The target was a DNA-binding protein with this sequence: MMVKDNDTVIREFSELVNMTADELEEWLKTEASTDSGWSKDDGSGESVGHESGRNIVEILRKNPKRDPSKYDEDDIPHMRKVVSYCKRHLAQEEKAKQDTGSKSYKSLKNWGHDALKE

The starting antibody Fv, numbered sequentially along each chain, was: VH: QVQLVQSGAEVRKPGASVTVSCKTSGYTFDDGDIVWVRQAPGQGLEWMGVIMLFPGAEYFAQKFKGRVTLTRDTSTSTVFMELSSLRSDDTAIYYCAREEEVYYDGNSTYTFDFWGQGTLVTVSS VL: DIVMTQSPLSLPVTPGEAASISCRSSQSSLESDGPIVPDWYLQKPGQSPQLLIYLNSKRFTGVPHRFSGSGSGTEFTLKISRVEAEDVGVYYCMQGLFPPTFGQGTKVEIK

All structures and binding outcomes described here were computed predictions, and none was measured.

The mutant heavy Y103R+Y110R had lower predicted affinity than the starting Fv, which remained the working design. Heavy Tyr103 had formed a backbone hydrogen bond with target Met2. Arginine lost that bond and, although it paired with target Glu12, brought positive charge near target Lys4, Arg11 and Lys87. Heavy Arg110 likewise faced target Arg88, against which the tyrosine had rested. Charge repulsion was the likely cause, though neither CDR-H3 replacement was tried alone.

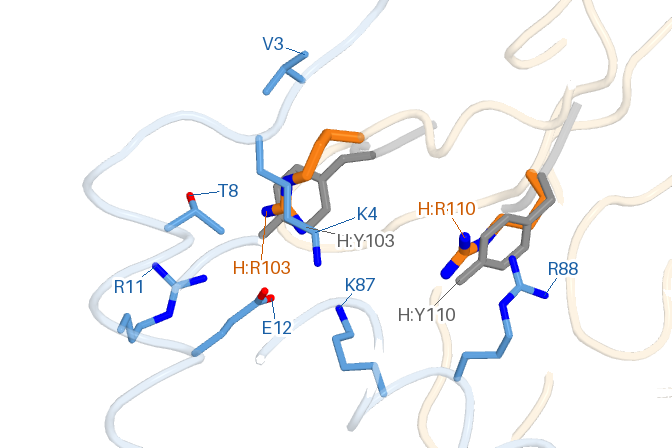
Heavy Y103R+Y110R near target Lys4, Arg11, Glu12, Lys87 and Arg88, with old side chains gray, new ones orange and target residues blue. Each close-up shows one of several predicted models, with close polar atoms joined by dashes; only those that persist from model to model count as bonds in the text.

The modelled interface after heavy E58F + light F98L was plausibly as stable as before. Heavy Glu58 had only grazed target Trp38, whereas phenylalanine lay against it. In CDR-L3, leucine traded the contact of light Phe98 with target Gln92 for one with Arg88. The added aromatic contact brought no evident net benefit, and neither replacement was kept.

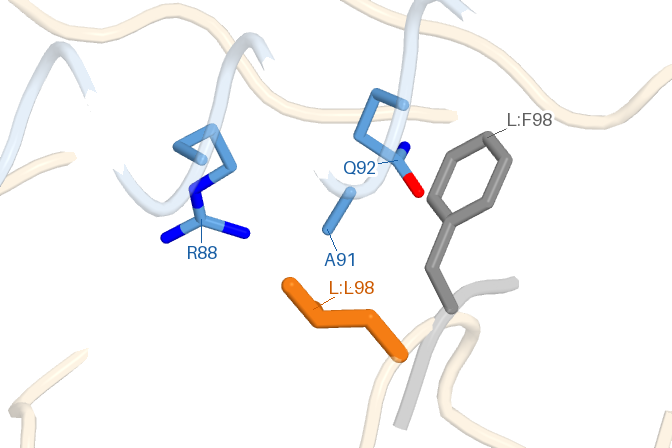
Light F98L beside target Arg88, Ala91 and Gln92.

Heavy F54H+E99D+Y110E was a large loss for predicted binding and was discarded. In CDR-H2, heavy Phe54 had touched target Val48, His78, Lys81 and Trp111; the smaller, more polar histidine reached only Val48 and Lys81. Heavy Asp99 preserved a salt bridge to target Arg88 and heavy Glu110 added another, but the antibody shifted on the target, and heavy Met52 parted from Arg88. Extra charge pairing apparently could not make up for the lost packing.

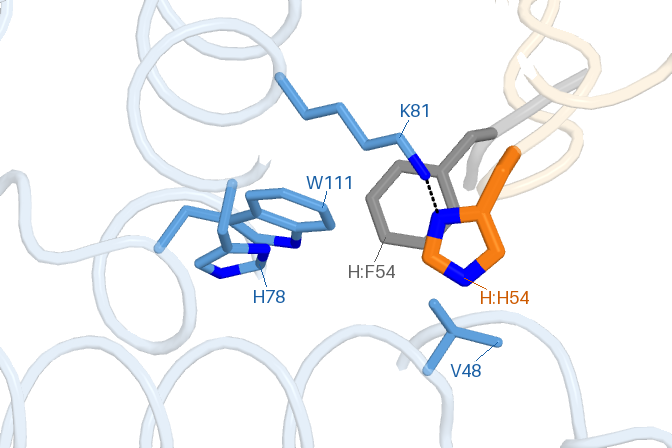
Heavy F54H among target Val48, His78, Lys81 and Trp111.

Next to the working design, the heavy P55I+A57T mutant was predicted to bind equally well, and it was not adopted. Heavy Ile55 retained the proline's contacts with target Tyr85 and Trp111 but not those with Trp38 and Val48. Heavy Thr57 sat against target Trp38 and Tyr85 as alanine had, while the backbone of heavy Gly56 gained a hydrogen bond to Trp38. This aromatic patch seemed to tolerate modestly larger, branched side chains.

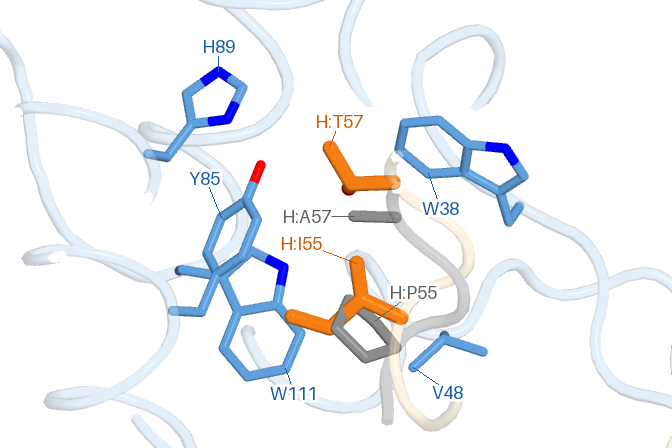
Heavy P55I+A57T with target Trp38, Val48, Tyr85 and Trp111.

For heavy P55V+Y103D + light F98H, computed binding held steady, leaving the working design unchanged. Heavy Val55 kept the proline's partners except target Trp38. Heavy Asp103 gave up target Thr8 but preserved the backbone bond to Met2, suggesting that the tyrosine ring was dispensable in this combination. Light His98 stayed against target Gln92 and added a hydrogen bond to the backbone of Ala91.

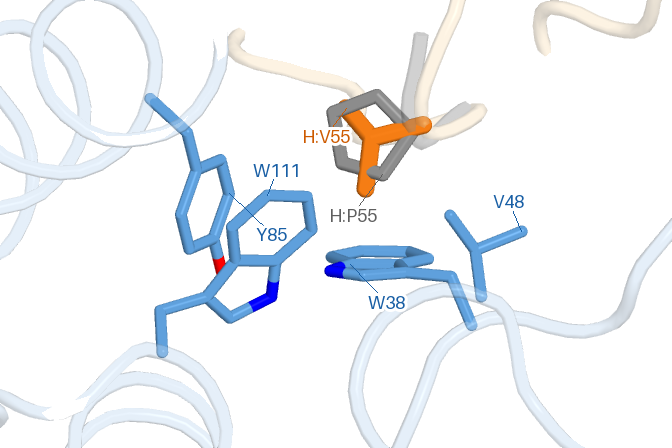
Heavy P55V with target Trp38, Val48, Tyr85 and Trp111.

The mutant heavy V50Y+M52W had far lower predicted affinity than the working design and was dropped. Heavy Val50 and Met52 had both lain against target Arg88, with the methionine also meeting Tyr85. The mutant could not be placed reliably on the target, so its contacts were unknown. Bulky rings may have overfilled a closely fitted part of the interface.

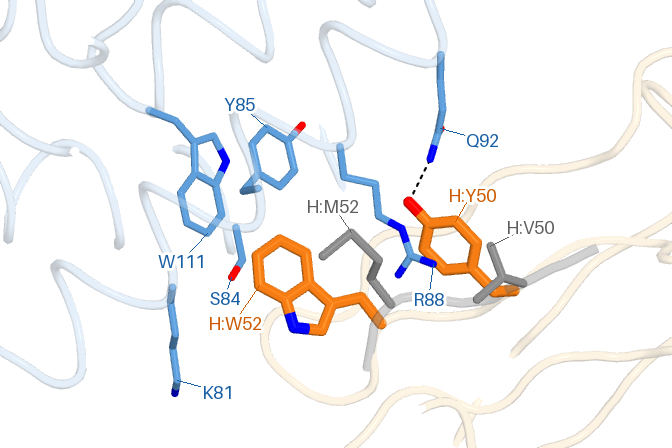
Heavy V50Y+M52W near target Ser84, Tyr85 and Arg88.

After heavy G56I+E100Y, the modelled interface was plausibly much less stable, and the pair was rejected. Heavy Gly56 had made only glancing contact with target Trp38, and heavy Glu100 had no consistent partner. No dependable binding geometry emerged, so contacts did not explain the result. The CDR-H2 loop might have needed glycine's backbone freedom, but an effect of the tyrosine could not be excluded.

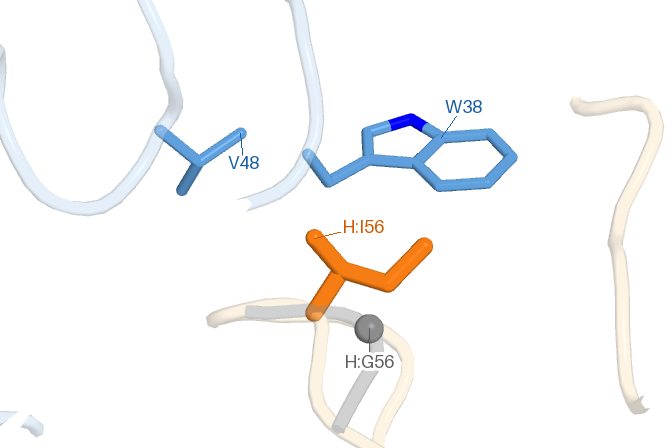
Heavy G56I beside target Trp38 and Val48.

Heavy E99S+S108G was a loss for predicted binding and was not retained. Serine, short and uncharged, could not reproduce the salt bridge from heavy Glu99 to target Arg88. Glycine removed only a marginal contact between heavy Ser108 and target Lys4. The missing bridge was the more obvious explanation, although glycine might also have loosened CDR-H3.

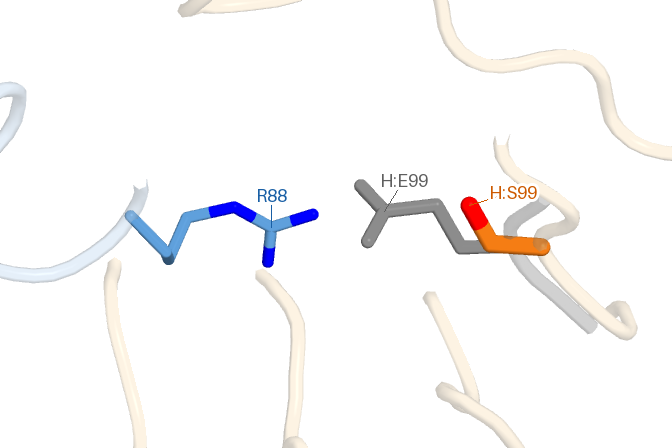
Heavy E99S opposite target Arg88.

Compared with the working design, heavy M52F+F54Y+V102F was expected to bind far worse, and it was set aside. Heavy Met52 and Phe54 had fitted along the target helix bearing Lys81, Tyr85 and Arg88, while heavy Val102 had just brushed target Met2. The new complex was too uncertain for its contacts to be read. Every replacement added bulk, and heavy position 52 had again received a ring, so crowding was a reasonable but unproven cause.

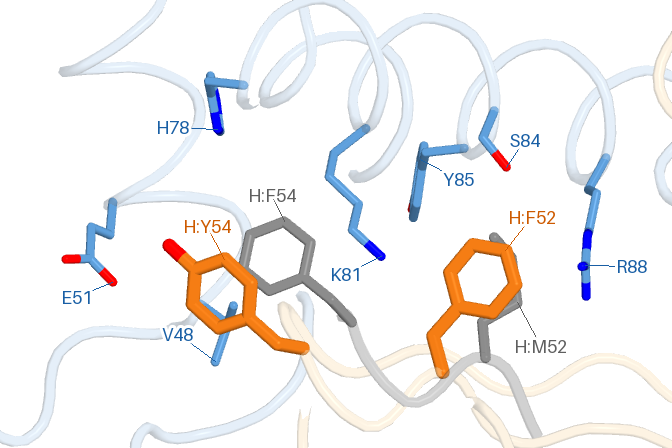
Heavy M52F+F54Y near target Val48, His78, Lys81, Tyr85 and Arg88.

For heavy S108D + light P99T, predicted binding was higher, and this mutant became the working design. Where serine had scarcely reached target Lys4, heavy Asp108 formed salt bridges with Lys4 and Lys87, despite the nearby negative charge of target Glu12. Heavy Glu101 exchanged its own bridge to Lys4 for a hydrogen bond to target Ser84. Light Thr99 made a faint contact with target Gln92 that proline had lacked. A carboxylate between the lysines offered the likeliest explanation, though the replacements were not separated.

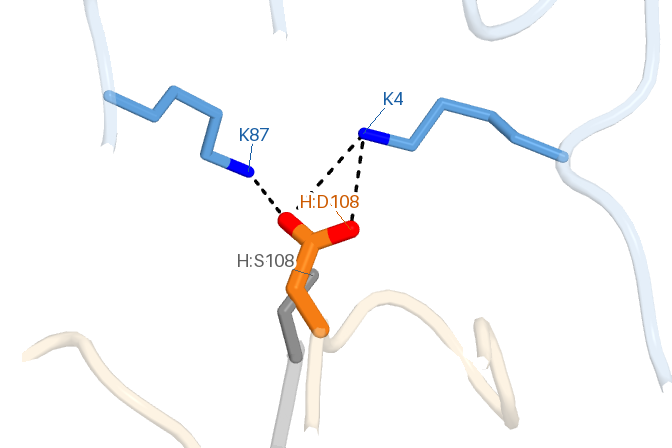
Heavy S108D with target Lys4 and Lys87.

The mutant light K58N+F98H was similar in predicted affinity to the new working design and was not carried forward. Asparagine lost the contact of light Lys58 with target Met2. Light Phe98 had by then settled against target Lys87, Arg88 and Ala91; histidine kept only Ala91 and the hydrogen bond from its own backbone to target Gln92. The lost side-chain contacts appeared to contribute little.

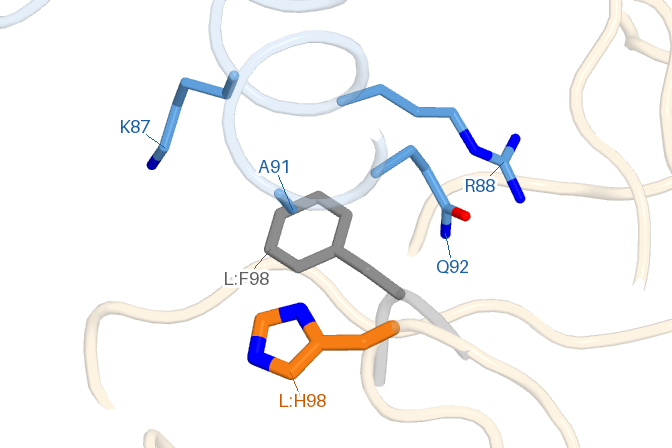
Light F98H near target Lys87, Arg88, Ala91 and Gln92.

With heavy D33A+T111S + light F98I, the computed interface was plausibly no more or less stable, so the working design stood. Alanine abolished the salt bridge from heavy Asp33 in CDR-H1 to target Arg88. Heavy Ser111 still touched target Met1, and light Ile98 held the same partners as histidine had just before. Either this bridge mattered less than that of heavy Glu99, or new contacts, such as heavy Asp31 against target Lys81, offset its removal.

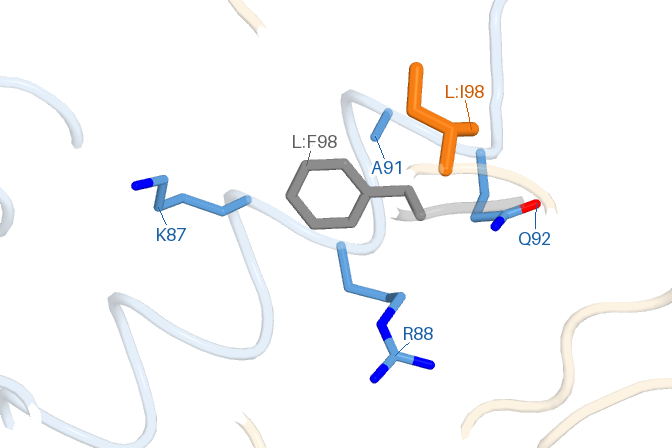
Light F98I near target Lys87, Arg88, Ala91 and Gln92.

Heavy P55V+V102L+D113E was a gain for predicted binding and became the working design. Heavy Val55 met target Val48, Tyr85 and Trp111 as proline had, while heavy Phe54 exchanged target Val48 and His78 for Tyr85. In CDR-H3, heavy Leu102 rested on target Met1, which valine had only skimmed, and heavy Glu113 maintained the aspartate's contact there. Better hydrophobic fit may have been responsible, but no single replacement could be credited, and P55V had earlier been part of a neutral mutant.

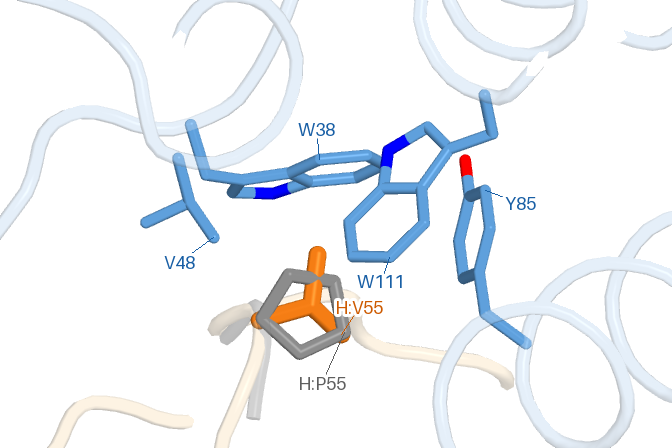
Heavy P55V among target Trp38, Val48, Tyr85 and Trp111.

Beside that working design, heavy E100Q + light E31P+P100Y was modelled to bind about equally well and was not kept. None of the original residues had consistently touched the target. Heavy Gln100 now reached target Met1, light Tyr100 grazed target Arg88, and light Pro31 found no partner. These additions may have been balanced by losses in CDR-H2, where heavy Phe54 left target Tyr85 and heavy Val55 left target Val48.

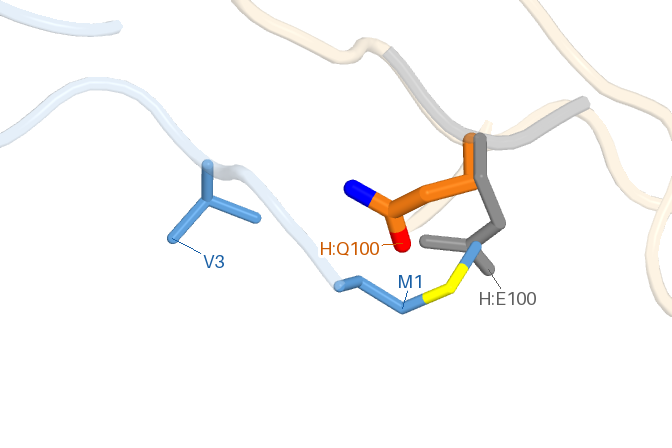
Heavy E100Q near target Met1 and Val3.

For heavy A57L+Y59D, predicted binding was far lower, and the mutant was rejected. Heavy Tyr59 had spread across target Arg88, His89, Gln92 and Glu93, hydrogen bonding to His89; aspartate touched only Gln92. Heavy Leu57 kept target Tyr85 but abandoned Trp38 for Arg88 and His89, and heavy Val50, Met52 and Phe54 each lost packing on that helix. Removing the broad ring and enlarging its neighbor probably disturbed the fit of CDR-H2 as a whole.

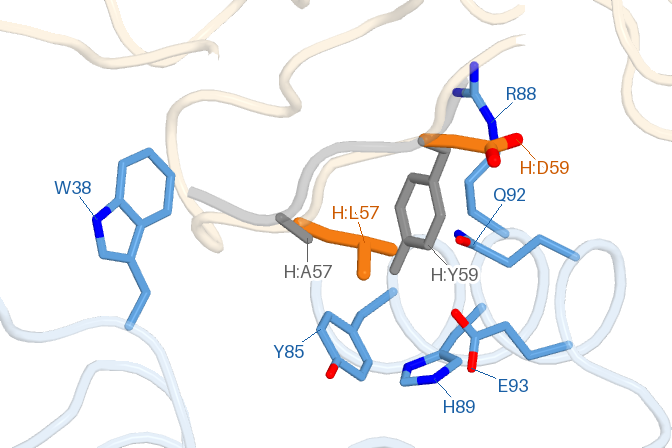
Heavy A57L+Y59D with target Trp38, Tyr85, Arg88, His89, Gln92 and Glu93.

The best design overall carried heavy P55V+V102L+S108D+D113E + light P99T and was predicted to bind far better than the starting Fv, through a confidently modelled interface. Its sequence was: VH: QVQLVQSGAEVRKPGASVTVSCKTSGYTFDDGDIVWVRQAPGQGLEWMGVIMLFVGAEYFAQKFKGRVTLTRDTSTSTVFMELSSLRSDDTAIYYCAREEELYYDGNDTYTFEFWGQGTLVTVSS VL: DIVMTQSPLSLPVTPGEAASISCRSSQSSLESDGPIVPDWYLQKPGQSPQLLIYLNSKRFTGVPHRFSGSGSGTEFTLKISRVEAEDVGVYYCMQGLFTPTFGQGTKVEIK

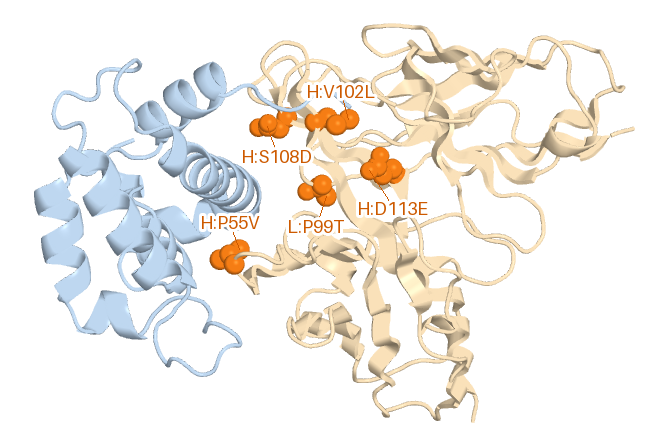
The whole final complex, with the target pale blue, the antibody pale orange and side chains that differ from the start as orange spheres.

Taken together, the predictions favored a binder that met the target's basic residues with well-placed acids and its aromatic patch with closely fitted, largely nonpolar side chains. Because replacements always came in groups, each positional preference remained an inference. The acids best supported were heavy Glu99, facing target Arg88, and heavy Asp108, between target Lys4 and Lys87. Heavy Val50, Met52, Tyr59 and Tyr110 supplied uncharged packing around target Arg88. Across target Trp38, Val48, Tyr85 and Trp111, the favored heavy-chain residues were phenylalanine at 54, a compact aliphatic residue such as valine at 55, glycine at 56 and a small side chain at 57. Leucine at heavy 102 suited target Met1, while heavy 33 and light 98 appeared more permissive.

The predictions disfavored arginine at heavy 103 and 110, aromatic bulk at heavy 50 and 52, and combinations that removed the acid at heavy 99, replaced heavy Gly56, or put smaller polar residues in place of heavy Phe54 or Tyr59. An added salt bridge accompanied better predicted binding only where the surrounding packing was largely preserved.